Reshaping a nanobody against a Chlorella thioredoxin domain protein

The target, a thioredoxin domain-containing protein from Chlorella: MQAPQLVTPTPLADAAALADALQRDRLQVVELYADWAGPTQALPTFWRKVAMEHGGQLPLDLSTACYEKCHDAPALAGHSSTSQPKFLLFKGGKQVACVEGVDPPGLLAAVNKQLAAASGAAAAHRSSDSEEE

The starting binder, a 123-residue nanobody: QVQLQESGGGLVQAGGSLRLSCAASGQTSSIWFMGWFRQAPGKEREFVALIFWSDGDTYYADSVQGRFTISRDNAETTVYLQMNSLKPEDTAVYYCAAYLRGRGGDELGEFYWGQGTQVTVSS

Computed backbone of the complex, before any changes:
């Protein structure tokens, strides 16, 4: 069995590139990083493992954005440059989650929540299975 | 479904060490990875470490990198967290977690959680 291709995030050069990425019809996961820090090197193998669990392809688009080069984008309103990366999840052009720092389980949980919401399956299950017990 | 039982928590002086254990039982063949999270009073639960079951790859939160080591027992469905150079900031309830694969298609995997074990690091 051949391992899936290494997952390499798409670098988004500026606010226009970010705006274009957020128009796509898939869940967008954007690593927002400070220029001096650069994007994290800790997660490419994690994303490869996620792809393996989804038939060899990620069920999302993965990108990086330097805050200082993209900061005037409307999608980044309210965010600032920090020493830790932020992973912003966008659906339909709107931010639906933020995971701070290197947190693979938090990323996985946030992704799964958004994939379930898109199918409507989570809403059906919540009405029957989400009672506190 | 899996059940998770943590052990090994306790009180320790700053600079000391502890080793946590977590045994999994039930449908353990579906485990994709196991790991540790922690929650200090008044704070959100945060990721500490995880290990993938098939290949043993490990990932750590920045705050514990170099001080904590996650490992597993290949003969048992058990993970360990070796915590060295403990600091008062490490004081928390530590939770074992297992992530089980979904059945494929449009089914997603799930987290299962232990009851937690208290770690207290005194200065």
């Amino acid at each position: 069995m051949q391992a899936p291709q290494l997952v390499t995030p798409t670098p988004l050069a500026d606010a226009a590139a970010l705006a274009d990425a957020l128009q796509r019809d898939r869940l967008q996961v954007v690593e927002l990083y400070a220029d001096w820090a650069g994007p994290t090197q800790a997660l490419p193998t994690f994303w490869r493992k996620v792809a393996m669990e989804h038939g060899g392809q990620l069920p999302l688009d993965l990108s990086t954005a330097c805050y200082e080069k993209c900061h005037d984008a409307p999608a980044l309103a309210g965010h600032s440059s920090t020493s830790q990366p932020k992973f912003l999840l966008f659906k339909g052009g709107k931010q639906v989650a933020c995971v701070e720092g290197v947190d693979p389980p938090g990323l996985l949980a946030a992704v799964n929540k958004q994939l379930a919401a898109a199918s409507g399956a989570a809403a059906a299950h919540r009405s029957s299975d989400s009672e506190e017990e | 479904q899996v059940q998770l039982q943590e052990s090994g928590g306790g009180l320790v002086q700053a600079g000391g060490s502890l080793r946590l254990s977590c045994a999994a039982s039930g449908q353990t063949s579906s485990i994709w990875f196991m790991g540790w999270f922690r929650q200090a009073p008044g704070k959100e639960r945060e990721f500490v470490a995880l290990i993938f079951w098939s290949d043993g790859d490990t990932y750590y939160a920045d705050s514990v990198q170099g001080r904590f080591t996650i490992s597993r027992d290949n003969a048992e469905t058990t993970v360990y967290l070796q915590m060295n150079s403990l600091k008062p900031e490490d004081t928390a309830v530590y939770y074992c977690a297992a992530y089980l694969r979904g059945r494929g298609g449009d089914e997603l995997g799930e987290f299962y959680w232990g009851q937690g074990t208290q770690v207290t690091v005194s200065s």

The site is mostly helical. One stretch of the target presents T45, F46, K49, V50 and E53, a mix of greasy, polar and charged side chains. Another presents the nonpolar P104, P105 and L108, with D103 just before them and N112 further along. The nanobody covers both stretches using its three CDR loops and part of its framework.

All structures and binding effects described here are computed, and none has been measured. Residues are numbered sequentially along each chain, with no antibody numbering scheme. Each step mutates the running best, initially the starting nanobody, and is compared with it.

The first step pairs Y59L in CDR2 with R101H in CDR3, and is predicted to impair binding. Originally, the binder's Y59 hydrogen-bonds to the target's T45 and the backbone of F46 while resting against F46 and P104, and its R101 forms a salt bridge with the target's E53. Leucine cannot make those hydrogen bonds, and histidine is shorter than arginine and usually neutral. The variant has no reliable placement, and the two mutations' effects cannot be separated. Both are dropped.

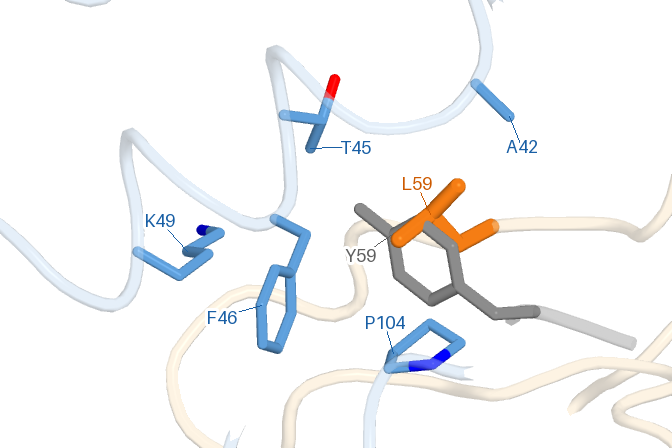
Y59L near the target's T45, F46 and P104, with the old side chain gray, the new one orange and target residues blue. The close-ups each come from a single predicted structure, whose polar contacts are dashed; some don't hold up in repeat predictions, and the text doesn't count them.

Next comes F52L in CDR2, which is predicted to impair binding severely. The binder's F52 lies against the target's F46 and K49, whereas the leucine version cannot be docked with confidence. A flat ring probably covers the neighboring aromatic and the lysine's hydrocarbon stem better than a smaller, branched side chain. F52 stays.

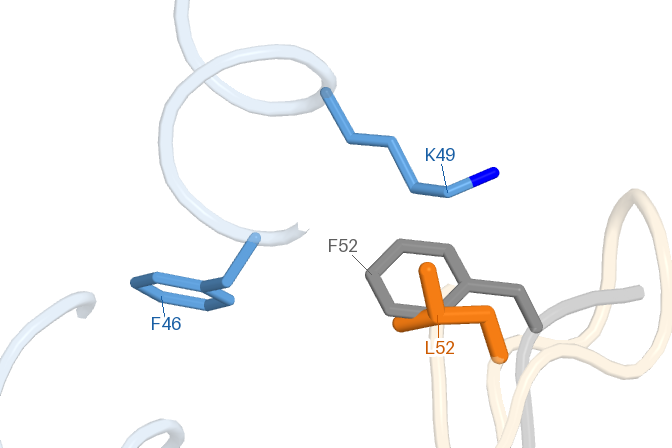
F52L beside the target's F46 and K49.

D106A, in CDR3, is predicted to improve binding and becomes the running best. The aspartate has no consistent partner on the target, and the alanine only brushes the target's S119. So light a touch explains little. The benefit may come instead from removing a negative charge that has nothing to pair with.

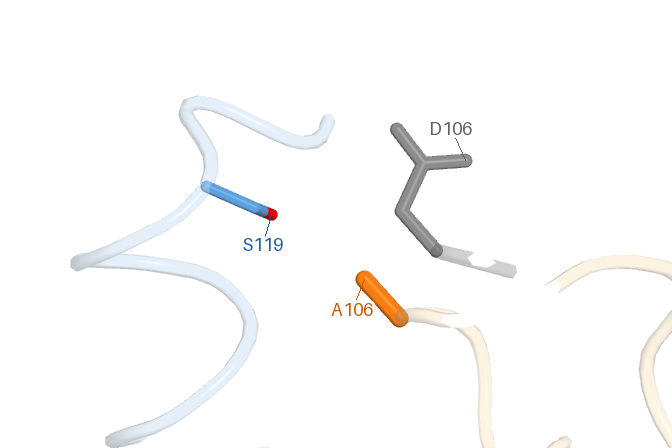
D106A with the target's S119.

With Y59F, the design is predicted to bind less well. Phenylalanine keeps the ring against the target's F46 and P104 and touches T45, but the hydrogen bonds to T45 and the F46 backbone disappear, as does contact with K49. The binder's R101 also sits less snugly against the target's E53. Since only a hydroxyl has been removed, that group appears to help anchor CDR2, and the tyrosine is retained.

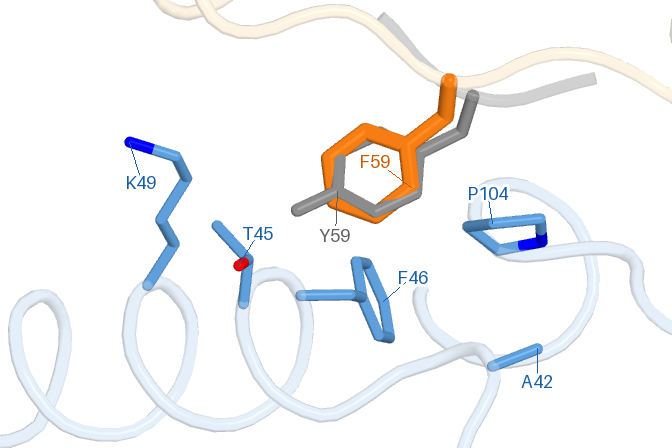
Y59F among the target's T45, F46, K49 and P104.

Returning to CDR3, A106S is predicted to leave binding essentially unchanged. The alanine's faint contact with the target's S119 goes, and serine finds no lasting replacement. That two small, neutral residues do about equally well fits the idea that losing the aspartate is what helps. The running best keeps A106.

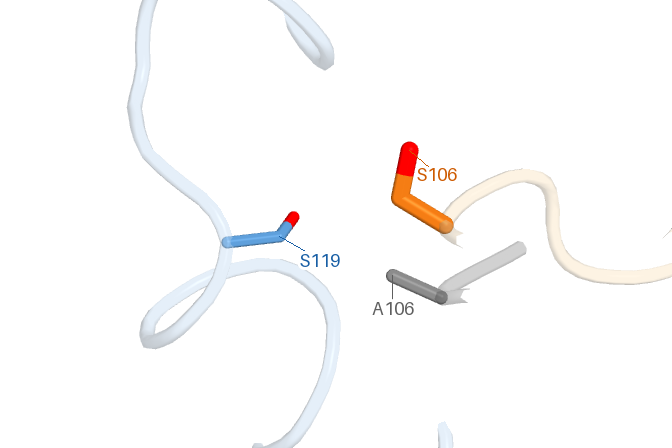
A106S near the target's S119.

F111V, toward the end of CDR3, is predicted to impair binding greatly. The binder's F111 only grazes the target's P105 in this model, yet with valine no dependable complex emerges. That contact alone does not account for the loss. The ring may also brace the loop or the binder residues around the proline, and it stays in place.

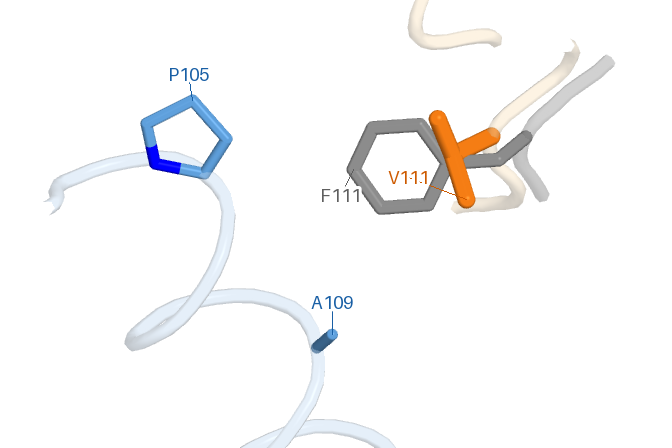
F111V next to the target's P105 and A109.

Another CDR2 substitution, Y59M, is predicted to impair binding and is set aside. Methionine reaches the target's A42, F46 and P104, but the tyrosine's hydrogen bonds are gone and the nanobody settles into a different position. As with phenylalanine, nonpolar contact alone seems insufficient here.

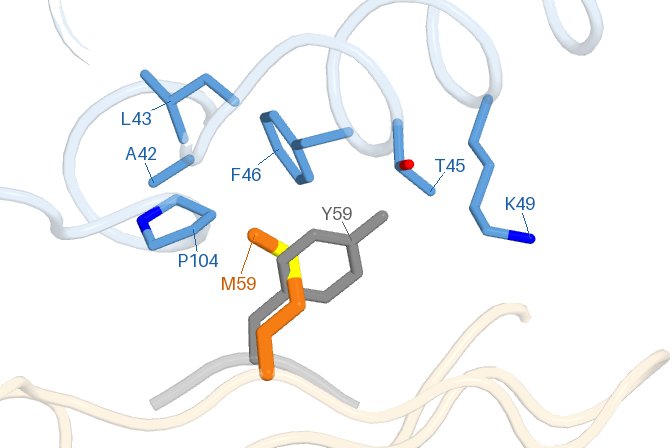
Y59M with the target's A42, T45, F46 and P104.

The following step combines E107G and L108M in the binder's CDR3. Together they are predicted to improve binding, and both enter the running best. E107 has no regular contact with the target, while G107 hydrogen-bonds through its backbone to the target's N112. The binder's L108 leans on the target's H54 and N112, but M108 holds no stable contact in this model, and the binder's W32 loses touch with the target's V50. Glycine may let the loop bend closer while shedding another unpaired charge, though neither mutation is tested alone.

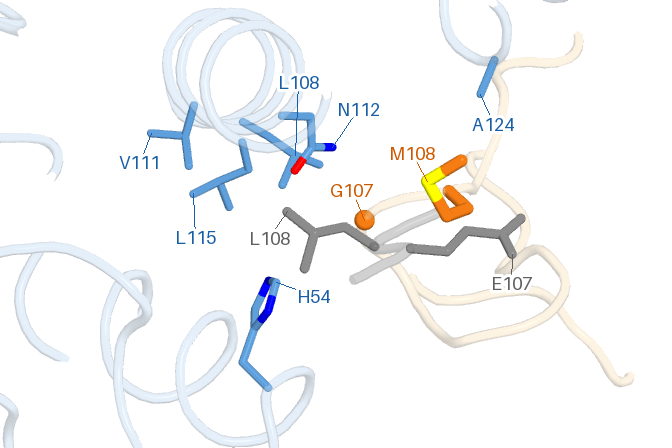
The binder's E107G and L108M near the target's H54, N112 and L115.

G105K, in the same loop, is predicted to impair binding. Both glycine and lysine make only glancing contact with the target's E53, so the added positive charge gains no salt bridge. The contacts leave the loss unexplained, although the loop may need glycine's backbone freedom. G105 is kept.

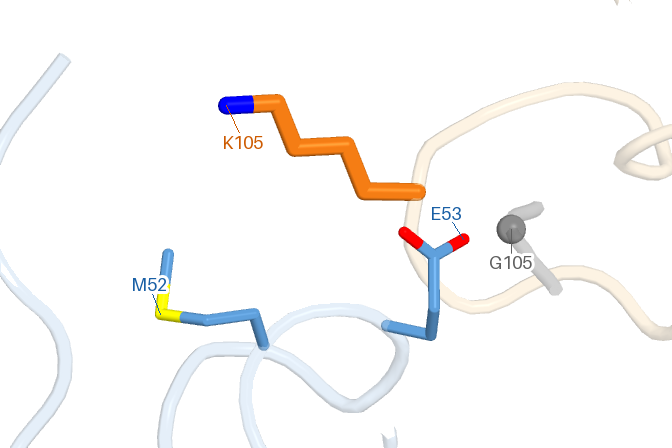
G105K near the target's M52 and E53, with the old binder laid onto the new pose.

At the start of CDR3, Y99L is predicted to impair binding sharply. The binder's Y99 presses on the target's L108 and hydrogen-bonds to N112, serving a greasy residue and its polar neighbor at once. The leucine variant yields no trustworthy pose, plausibly because it has neither the ring's reach nor the hydroxyl. It goes no further.

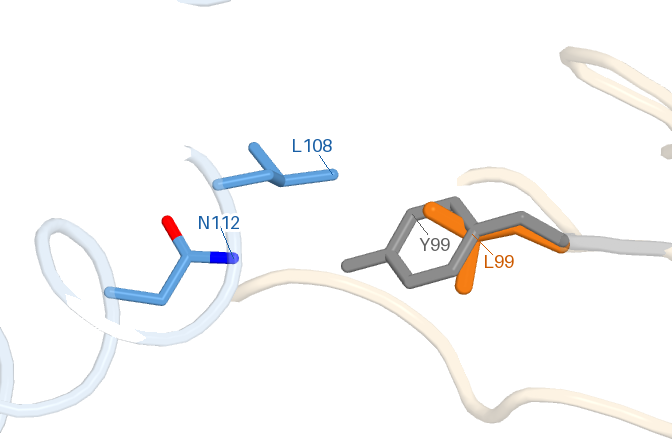
Y99L by the target's L108 and N112, with the variant laid onto the earlier design's pose.

For L50V, in the binder's CDR2, the prediction is improved binding, making this the new running best. Leucine touches the target's P104 and P105, and the shorter valine touches only P105. Elsewhere, the binder's W32 regains the target's V50, and its Y59 trades nonpolar contact with the target's T45 and K49 for a hydrogen bond to K49. Less bulk over the rigid prolines may let the surrounding side chains seat better.

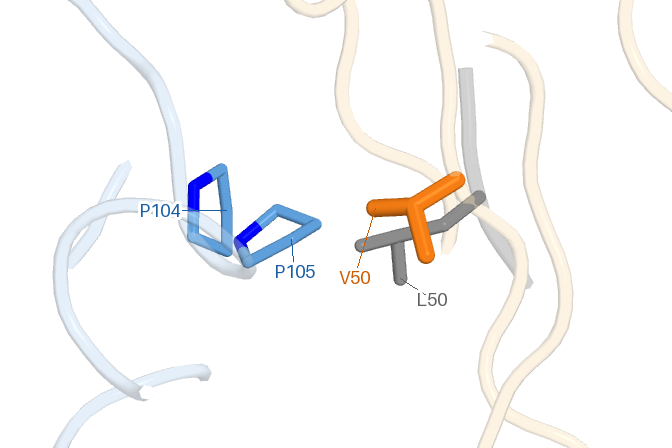
The binder's L50V over the target's P104 and P105.

R101N is predicted to impair binding. Asparagine still hydrogen-bonds to the target's E53, but arginine's salt bridge and close packing are lost. The binder's F52 picks up the target's P104 and its D57 bonds to T45, while its D62 leaves the target's Q84. A long, positive side chain seems the better match for the glutamate, so R101 remains.

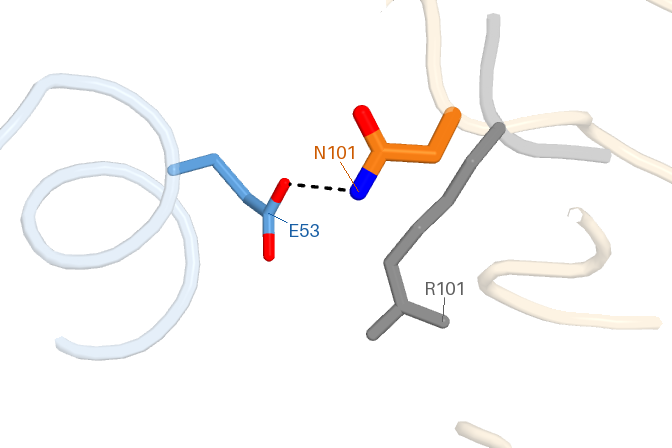
R101N facing the target's E53.

Adding a hydroxyl with F111Y is predicted to impair binding. The phenylalanine now sits firmly against the target's P105, which tyrosine merely skims. Other contacts rearrange: the binder's D55 takes over from D57 in lying against the target's K49, and D57 bonds to T45, while the binder's F47 and D62 lose the target's V102 and Q84. Given the valine result too, this spot appears to favor a ring with no polar tip. F111 is retained.

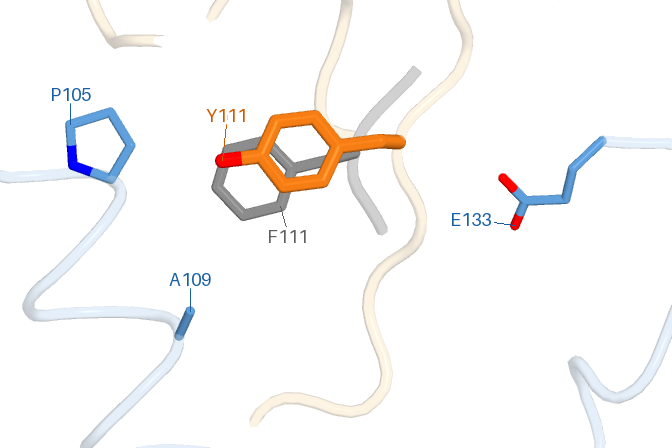
F111Y beside the target's P105 and A109.

Y59T and F111R, made together, are predicted to impair binding heavily, and neither is adopted. The model gives no credible arrangement of the two proteins. Threonine is probably too short to reproduce the tyrosine's bonds to the target's T45, K49 and F46 backbone, and arginine brings charge to a position facing the target's nonpolar P105. Either or both could be responsible.

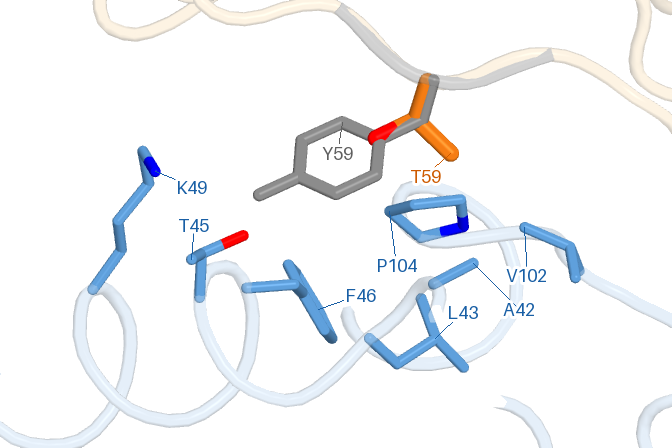
Y59T near the target's T45, F46 and K49, with the variant laid onto the earlier design's pose.

F52L is now tried on the updated running best, and is again predicted to impair binding severely. This time a pose is available. Leucine keeps contact with the target's K49 but loses F46, and the nanobody moves. The binder's Y59 gives up its bonds to the target's T45 and F46 backbone, and its D57 no longer lies against K49, with F111 reaching the target's A109 as scant compensation. F52 stays, and apparently helps hold its CDR2 neighbors in position.

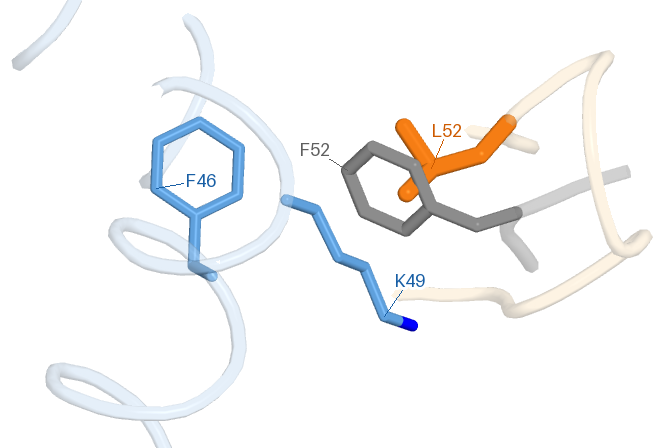
F52L with the target's F46 and K49.

In CDR1, W32Q is predicted to impair binding by a wide margin. The binder's tryptophan spreads across the target's K49, V50, E53 and L108, linking the two helical stretches. Glutamine makes only light contact with the target's E53, L108 and N112. The binder's F52, D55 and D57 gain contacts while its F47 and D62 lose some, but nothing seems to replace the broad indole ring. The mutation is discarded.

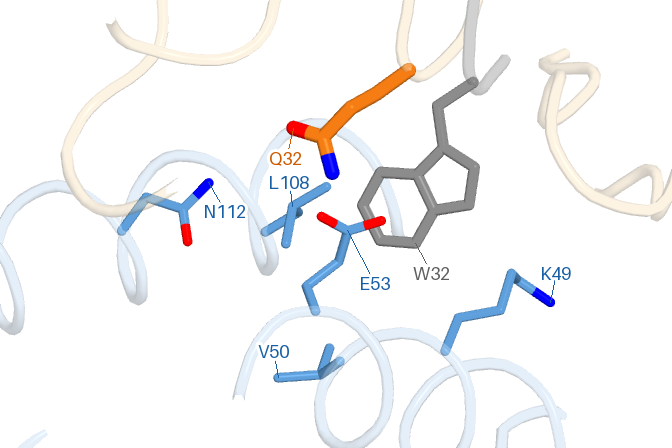
W32Q amid the target's K49, V50, E53, L108 and N112.

The best design overall carries L50V, D106A, E107G and L108M. It is predicted to bind far better than the starting nanobody, with a confidently modelled interface in which the binder's M108 now rests on the target's A116.

Its sequence: QVQLQESGGGLVQAGGSLRLSCAASGQTSSIWFMGWFRQAPGKEREFVAVIFWSDGDTYYADSVQGRFTISRDNAETTVYLQMNSLKPEDTAVYYCAAYLRGRGGAGMGEFYWGQGTQVTVSS

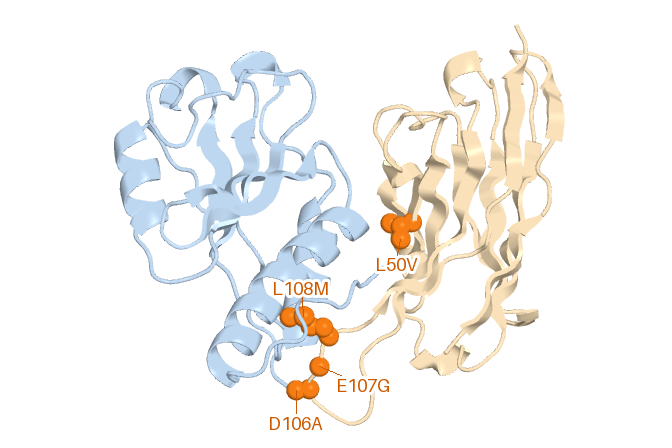
The final complex, with the target pale blue, the binder pale orange and side chains that differ from the start as orange spheres.

For this target, the predictions favor a core of aromatic binder residues. Tryptophan at 32 spans the target's two helical stretches, and phenylalanine at 52 covers its F46 and K49. Tyrosines at 59 and 99 combine packing with hydrogen bonds, the first around the target's T45, F46 and K49, the second at its L108 and N112. Over the target's P105, the models prefer phenylalanine at 111 and a compact valine at 50, alongside the binder's untested F33, F37 and F47.

Charge appears most useful where it has a partner. The binder's R101 pairs with the target's E53, and its D55 and D57, also untested, pair with the target's K49. In the middle of CDR3, the predictions favor glycine at 105, a small neutral residue at 106, and G107 together with M108. They argue against shrinking the tested aromatics, removing the hydroxyl at 59, adding one at 111, or placing unpaired charges in that stretch of the loop.